The target was the UPF0125 protein IFO71_02045 from Gammaproteobacteria, or possibly one domain of it.

Target sequence: MSKSIEVDVVYAEAARQWRWRLSLPAGSTVADAIAACPIAQLRPQWSVEQAGVGLFGRSVAPDCELTAGDRVELYRPLLCDPKEVRRQRALRER

Starting minibinder sequence: SEERYDFILPYVAENGGKKELAIVFFRGTREEVRRDLLRYAENQKDLDEEVYERVRRMLEAVQ

All structures and outcomes described here were predicted by computation, and none was measured.

## Mutant 1: I8Q, V24W, Y40F

The first mutant combined I8Q, V24W and Y40F, and its predicted binding was much weaker than the starting design's. Originally, binder I8 on the first strand lay against target Q17, V24 on the second strand against target E73, and Y40 on the first helix against target F56 and G57. The mutant could not be placed reliably, and no single edit could be blamed.

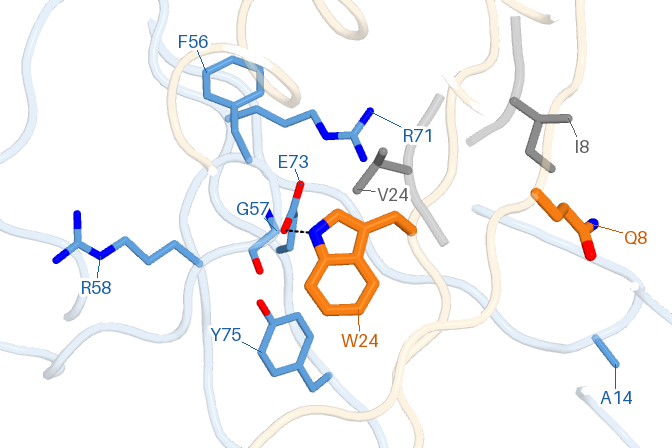
V24W and I8Q near target A14, E73 and Y75, with old side chains in gray, new ones in orange and target residues in blue. In every panel, a dashed line is a polar contact in that particular model; the discussion ignores those that don't recur across predictions.

## Mutant 2: Y11N

Y11N, on the first strand, sharply lowered predicted affinity. The tyrosine had hydrogen-bonded to the backbone of target G57, whereas asparagine, probably too short, only grazed target G57 and Y75. Contacts also shifted elsewhere, bringing binder D36 near the like-charged target D8.

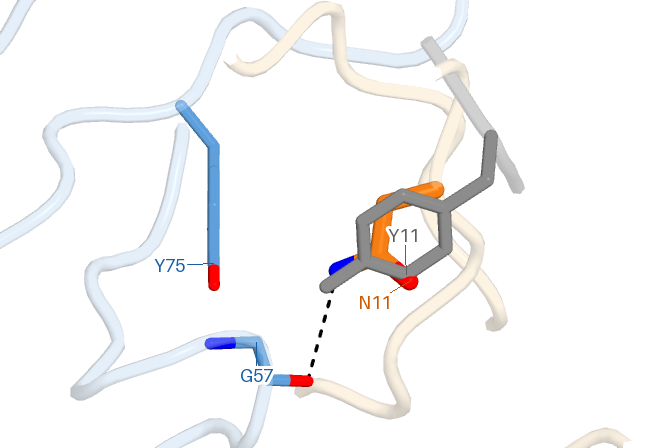
Y11N beside target G57 and Y75.

## Mutant 3: N15D

With N15D, predicted binding was far weaker. This first-strand asparagine had rested against target S59, and the mutant gave no dependable bound structure. Aspartate adds negative charge with little change in shape, but the contacts did not explain so large an effect.

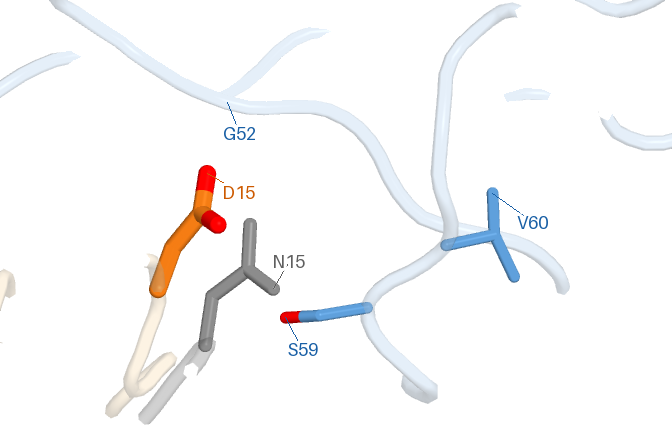
N15D with target G52, S59 and V60.

## Mutant 4: V12P, N15D, Q44F

Combining V12P, N15D and Q44F gave much lower predicted affinity. Binder V12 had touched target R92, and binder Q44 had hydrogen-bonded to the backbone of target G57; the mutant's placement was too uncertain for comparison. Proline can disrupt a strand, but N15D alone had already caused a large loss in this background.

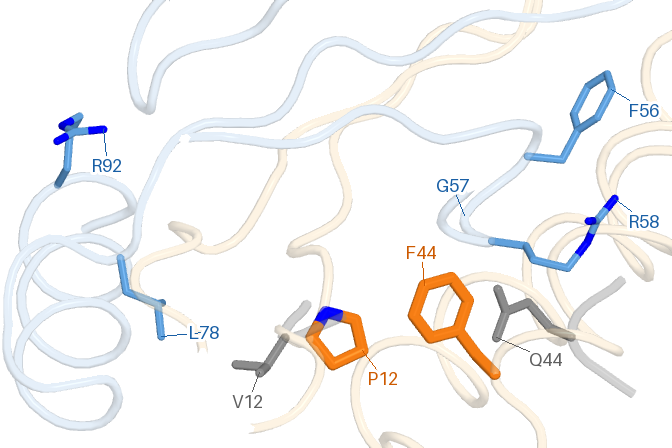
Q44F and V12P with target G57, R58, L78 and R92.

## Mutant 5: A22K, F25Y, R27G

The second-strand edits A22K, F25Y and R27G together weakened predicted binding. Binder F25 had nestled among target V10, A12, Q17, W18 and R19, of which tyrosine retained only Q17. Glycine removed the hydrogen bond from binder R27 to target Q17. These losses may have outweighed the lysine's new hydrogen bonds to target G57 and S59, although the edits were not separated.

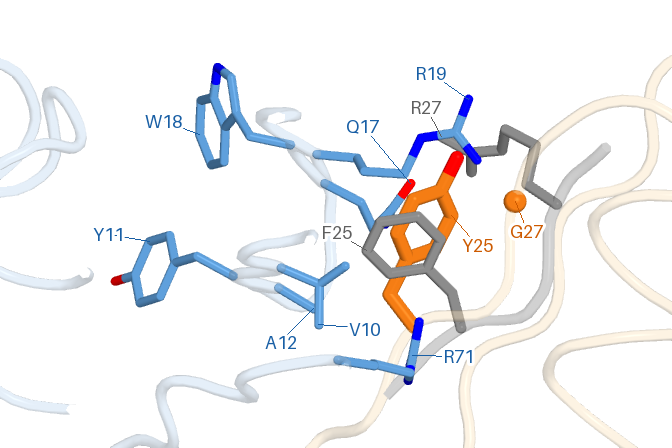
F25Y and R27G with target V10, A12, Q17, W18 and R19.

## Mutant 6: E20F

Predicted binding became stronger with E20F, and this mutant replaced the starting design as the best design so far. The second-strand glutamate had touched only target A51, while phenylalanine spread across target Q50, A51, G52 and Y75. A broad nonpolar ring probably covered this patch better than a carboxylate, which is costly to remove from water. Binder Y40 also gained packing and a hydrogen bond with target E73.

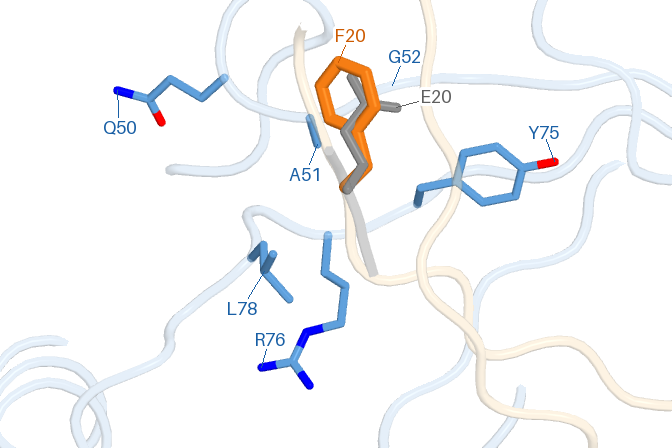
E20F with target Q50, A51, G52 and Y75.

## Mutant 7: Y40R

Adding Y40R to the E20F design greatly reduced predicted affinity. The tyrosine had lain against target F56, G57 and E73 and hydrogen-bonded to the last of these. Although arginine might in principle pair with that glutamate, no reliable complex emerged, suggesting that positive charge could not replace the aromatic side chain.

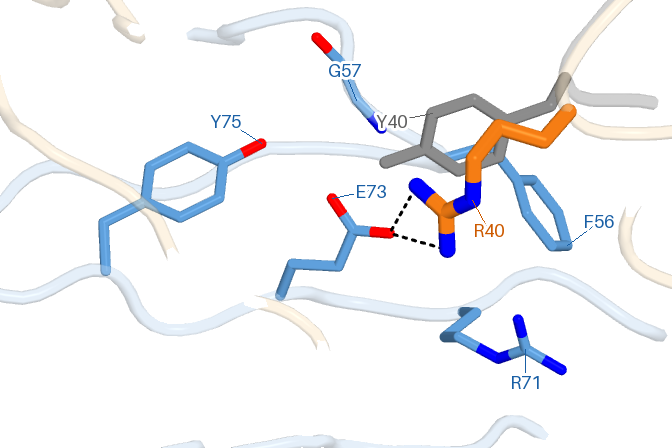
Y40R with target F56, G57 and E73.

## Mutant 8: P10I

P10I raised predicted affinity and was carried forward alongside E20F. Neither residue touched the target consistently in this comparison, so direct contacts did not explain the gain. Isoleucine may have steadied the first strand, since it favors extended backbones and restores the amide hydrogen that proline lacks.

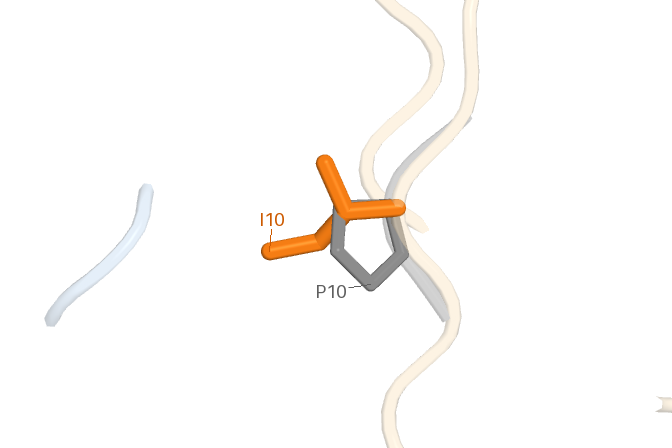
P10I, with no target residue near enough to draw.

## Mutant 9: V12I, N15D, R27E

A mutant carrying V12I, N15D and R27E was predicted to bind more weakly than the best design so far. Isoleucine kept contact with target L78 and added target R92, while aspartate stayed against target S59. Binder position 27 lost its backbone hydrogen bond to target R19, and binder F25 withdrew from target V10, W18 and R19. This loosening of the second strand was a plausible cause.

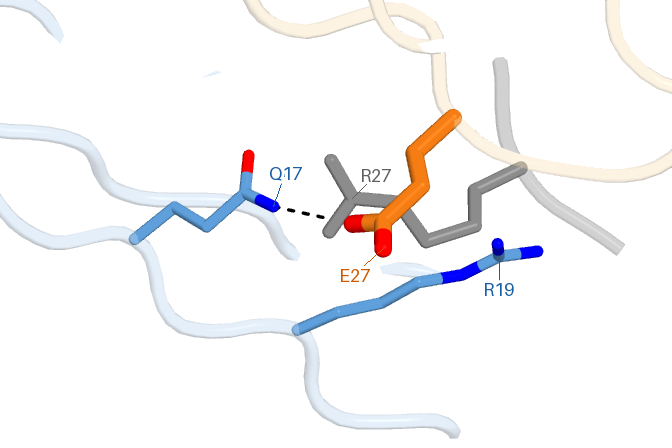
R27E with target Q17 and R19.

## Mutant 10: M58I

Predicted affinity fell with M58I, in the second helix. Neither side chain made lasting contact with the target, yet binder Y40 lost its packing and hydrogen bond with target E73. The branched isoleucine may have acted indirectly by altering the binder's internal packing.

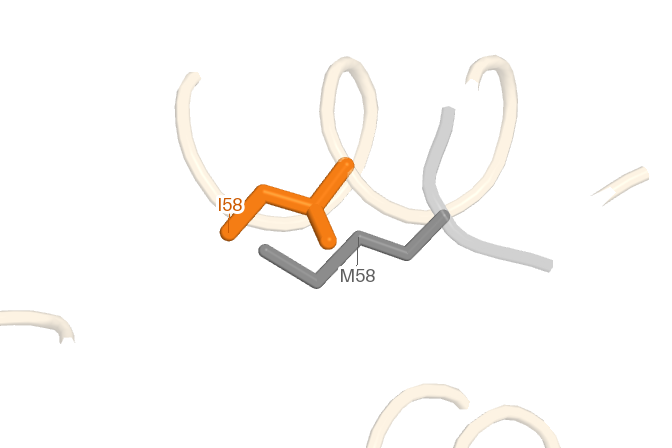
M58I, with no target residue within drawing range.

## Mutant 11: V12I

On its own, V12I left predicted binding essentially unchanged and was not kept. Both valine and isoleucine leaned on target L78, so the extra carbon apparently added little to this hydrophobic contact.

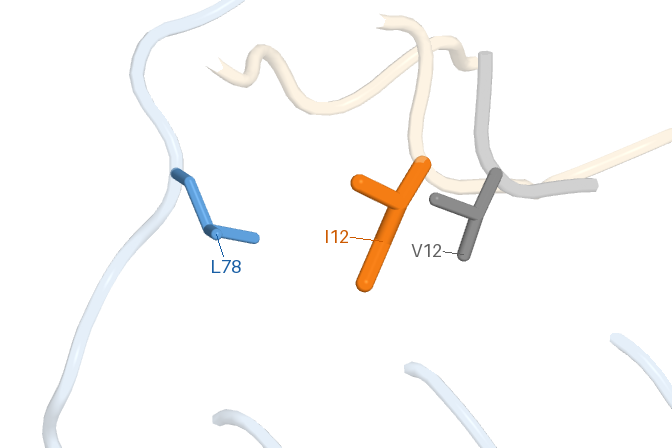
V12I beside target L78.

## Mutant 12: R27E

R27E alone made no clear difference to predicted affinity, and arginine was retained. Glutamate still hydrogen-bonded to target Q17, although the backbone bond to target R19 disappeared. Neither that bond nor the positive charge seemed essential by itself.

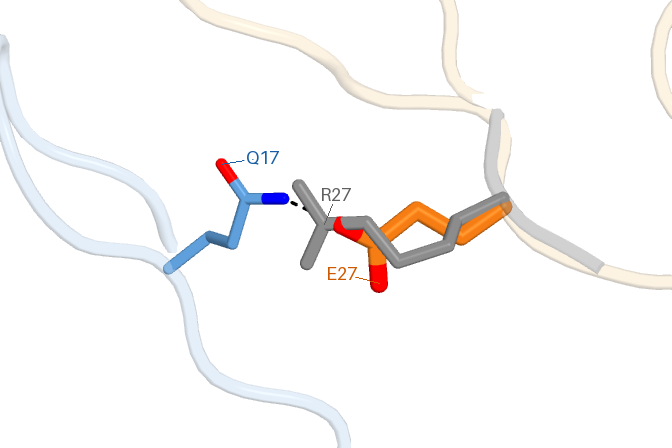
R27E beside target Q17, with the previous binder overlaid on the new pose.

## Mutant 13: F20G

F20G made predicted binding far weaker. Where the ring had covered target Q50, A51 and G52, glycine merely brushed target A51, R76 and L78. Together with E20F, this suggested that the patch rewarded a large nonpolar side chain, though glycine may also have loosened the strand.

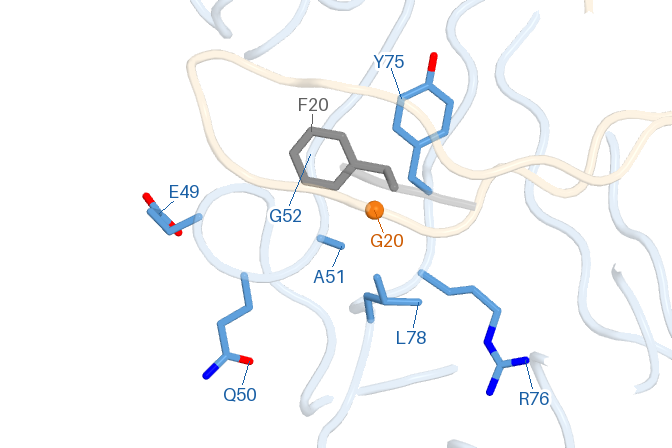
F20G with target Q50, A51, G52, R76 and L78.

## Mutant 14: N15D

When N15D was made in the design containing E20F and P10I, predicted affinity stayed about level, and the edit was not adopted. Aspartate rested against target S59 just as asparagine had. The contrast with mutant 3 suggested that the improved background tolerated a change the starting design could not. Each edit of mutant 9 had now appeared neutral alone, implying that their cost arose in combination.

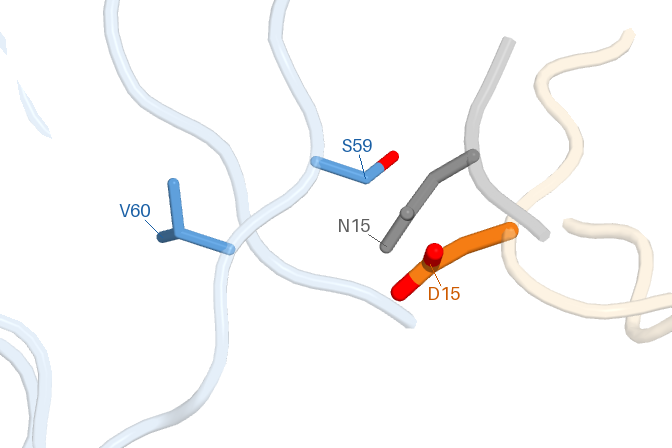
N15D beside target S59 and V60.

## Mutant 15: F25H

Weaker predicted binding followed F25H. Histidine kept the backbone hydrogen bond to target R71 and formed one with target Q17, but gave up packing against target V10, A12, W18 and R19. Neighboring binder F26 and R27 also lost contacts, while new ones from binder I8 and R54 evidently did not compensate. As with tyrosine in mutant 5, a more polar ring seemed to suit this site less well.

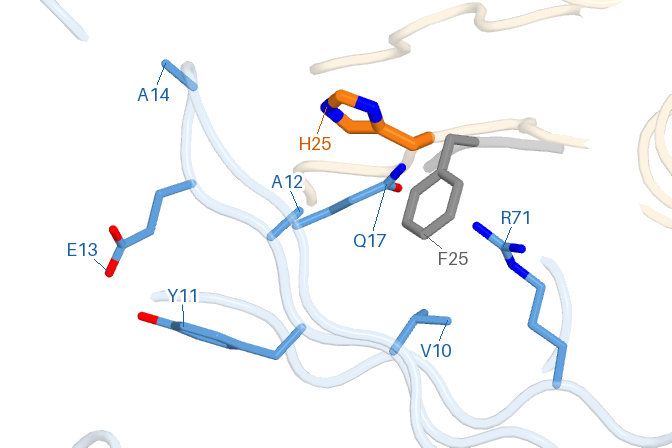
F25H with target V10, A12, Q17 and R71.

## Mutant 16: K18H, Q44M, D46E

Together, K18H, Q44M and D46E gave higher predicted affinity, and all three joined the best design so far. On the second strand, histidine dropped the lysine's hydrogen bond to the backbone of target E49. In the first helix, methionine packed against target G57 where glutamine had hydrogen-bonded, and binder position 46 remained without stable contact. Target R58 gained a hydrogen bond from binder N43 and packing from binder L47. The helix may have seated better, but no individual edit could be credited.

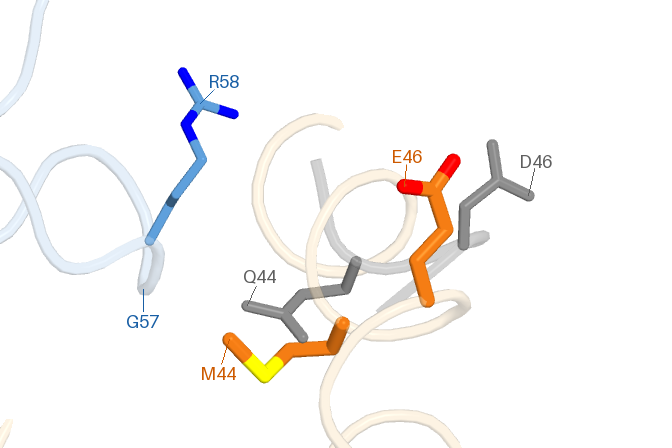
Q44M and D46E with target G57 and R58.

## Mutant 17: L21I

The second-strand edit L21I lowered predicted affinity. The main-chain hydrogen bond with target R76 and contact with target Q88 persisted, but packing moved from target R76 to L78, and binder N43 lost its hydrogen bond to target R58. Because these side chains are isomers, shape probably mattered more than hydrophobicity.

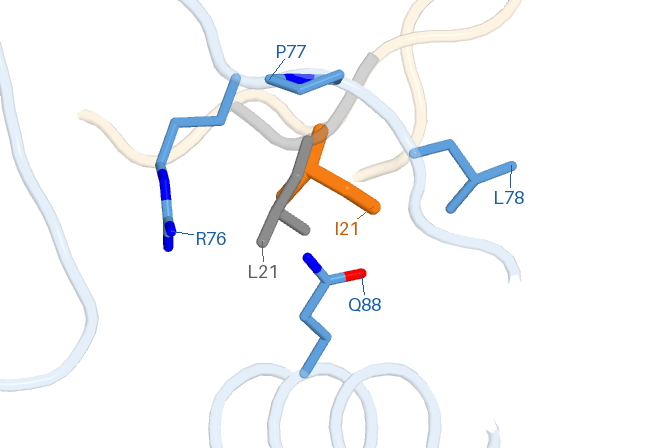
L21I with target R76, L78 and Q88.

## Mutant 18: Y40G

After Y40G, predicted binding was much weaker. The tyrosine had packed against target F56, G57 and E73 while hydrogen-bonding to both E73 and the G57 backbone. Without it, no trustworthy binding mode remained. Like Y40R, this pointed to the tyrosine as an anchor for the helix.

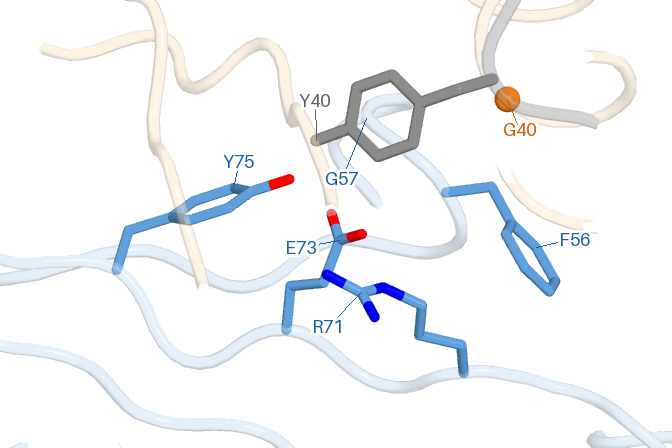
Y40G with target F56, G57 and E73, the mutant overlaid on the earlier design's pose.

## The final design and the target's preferences

The best design overall was mutant 16, carrying P10I, K18H, E20F, Q44M and D46E. Its interface was modelled with confidence, and its predicted binding was far stronger than at the start.

Final sequence: SEERYDFILIYVAENGGHKFLAIVFFRGTREEVRRDLLRYAENMKELDEEVYERVRRMLEAVQ

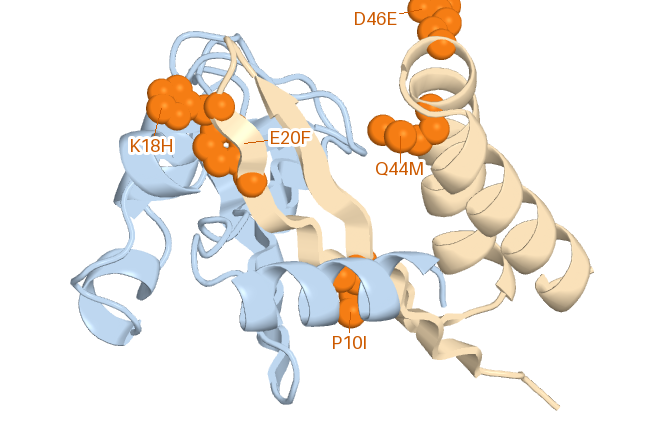
The final complex, with the target in pale blue, the binder in pale orange and side chains differing from the start as orange spheres.

The predictions favored a binder that gripped with its second strand and first helix. On the strand, they preferred phenylalanine at position 20 over target Q50 to G52, leucine at 21 against target R76, and phenylalanine at 25 among target V10, A12 and Q17 to R19. On the helix, they favored tyrosine at 40 against target F56, G57 and E73, accompanied by salt bridges from binder D36 and R39 to target R71 and D70, respectively, which no edit tested. Isoleucine was preferred at binder position 10, and H18, M44 and E46 as a set.

The predictions argued against glycine at binder positions 20 or 40, arginine at 40, a more polar ring at 25, asparagine at 11 and isoleucine at 21 or 58. V12I, N15D and R27E were tolerated singly in an improved background, but were disfavored together.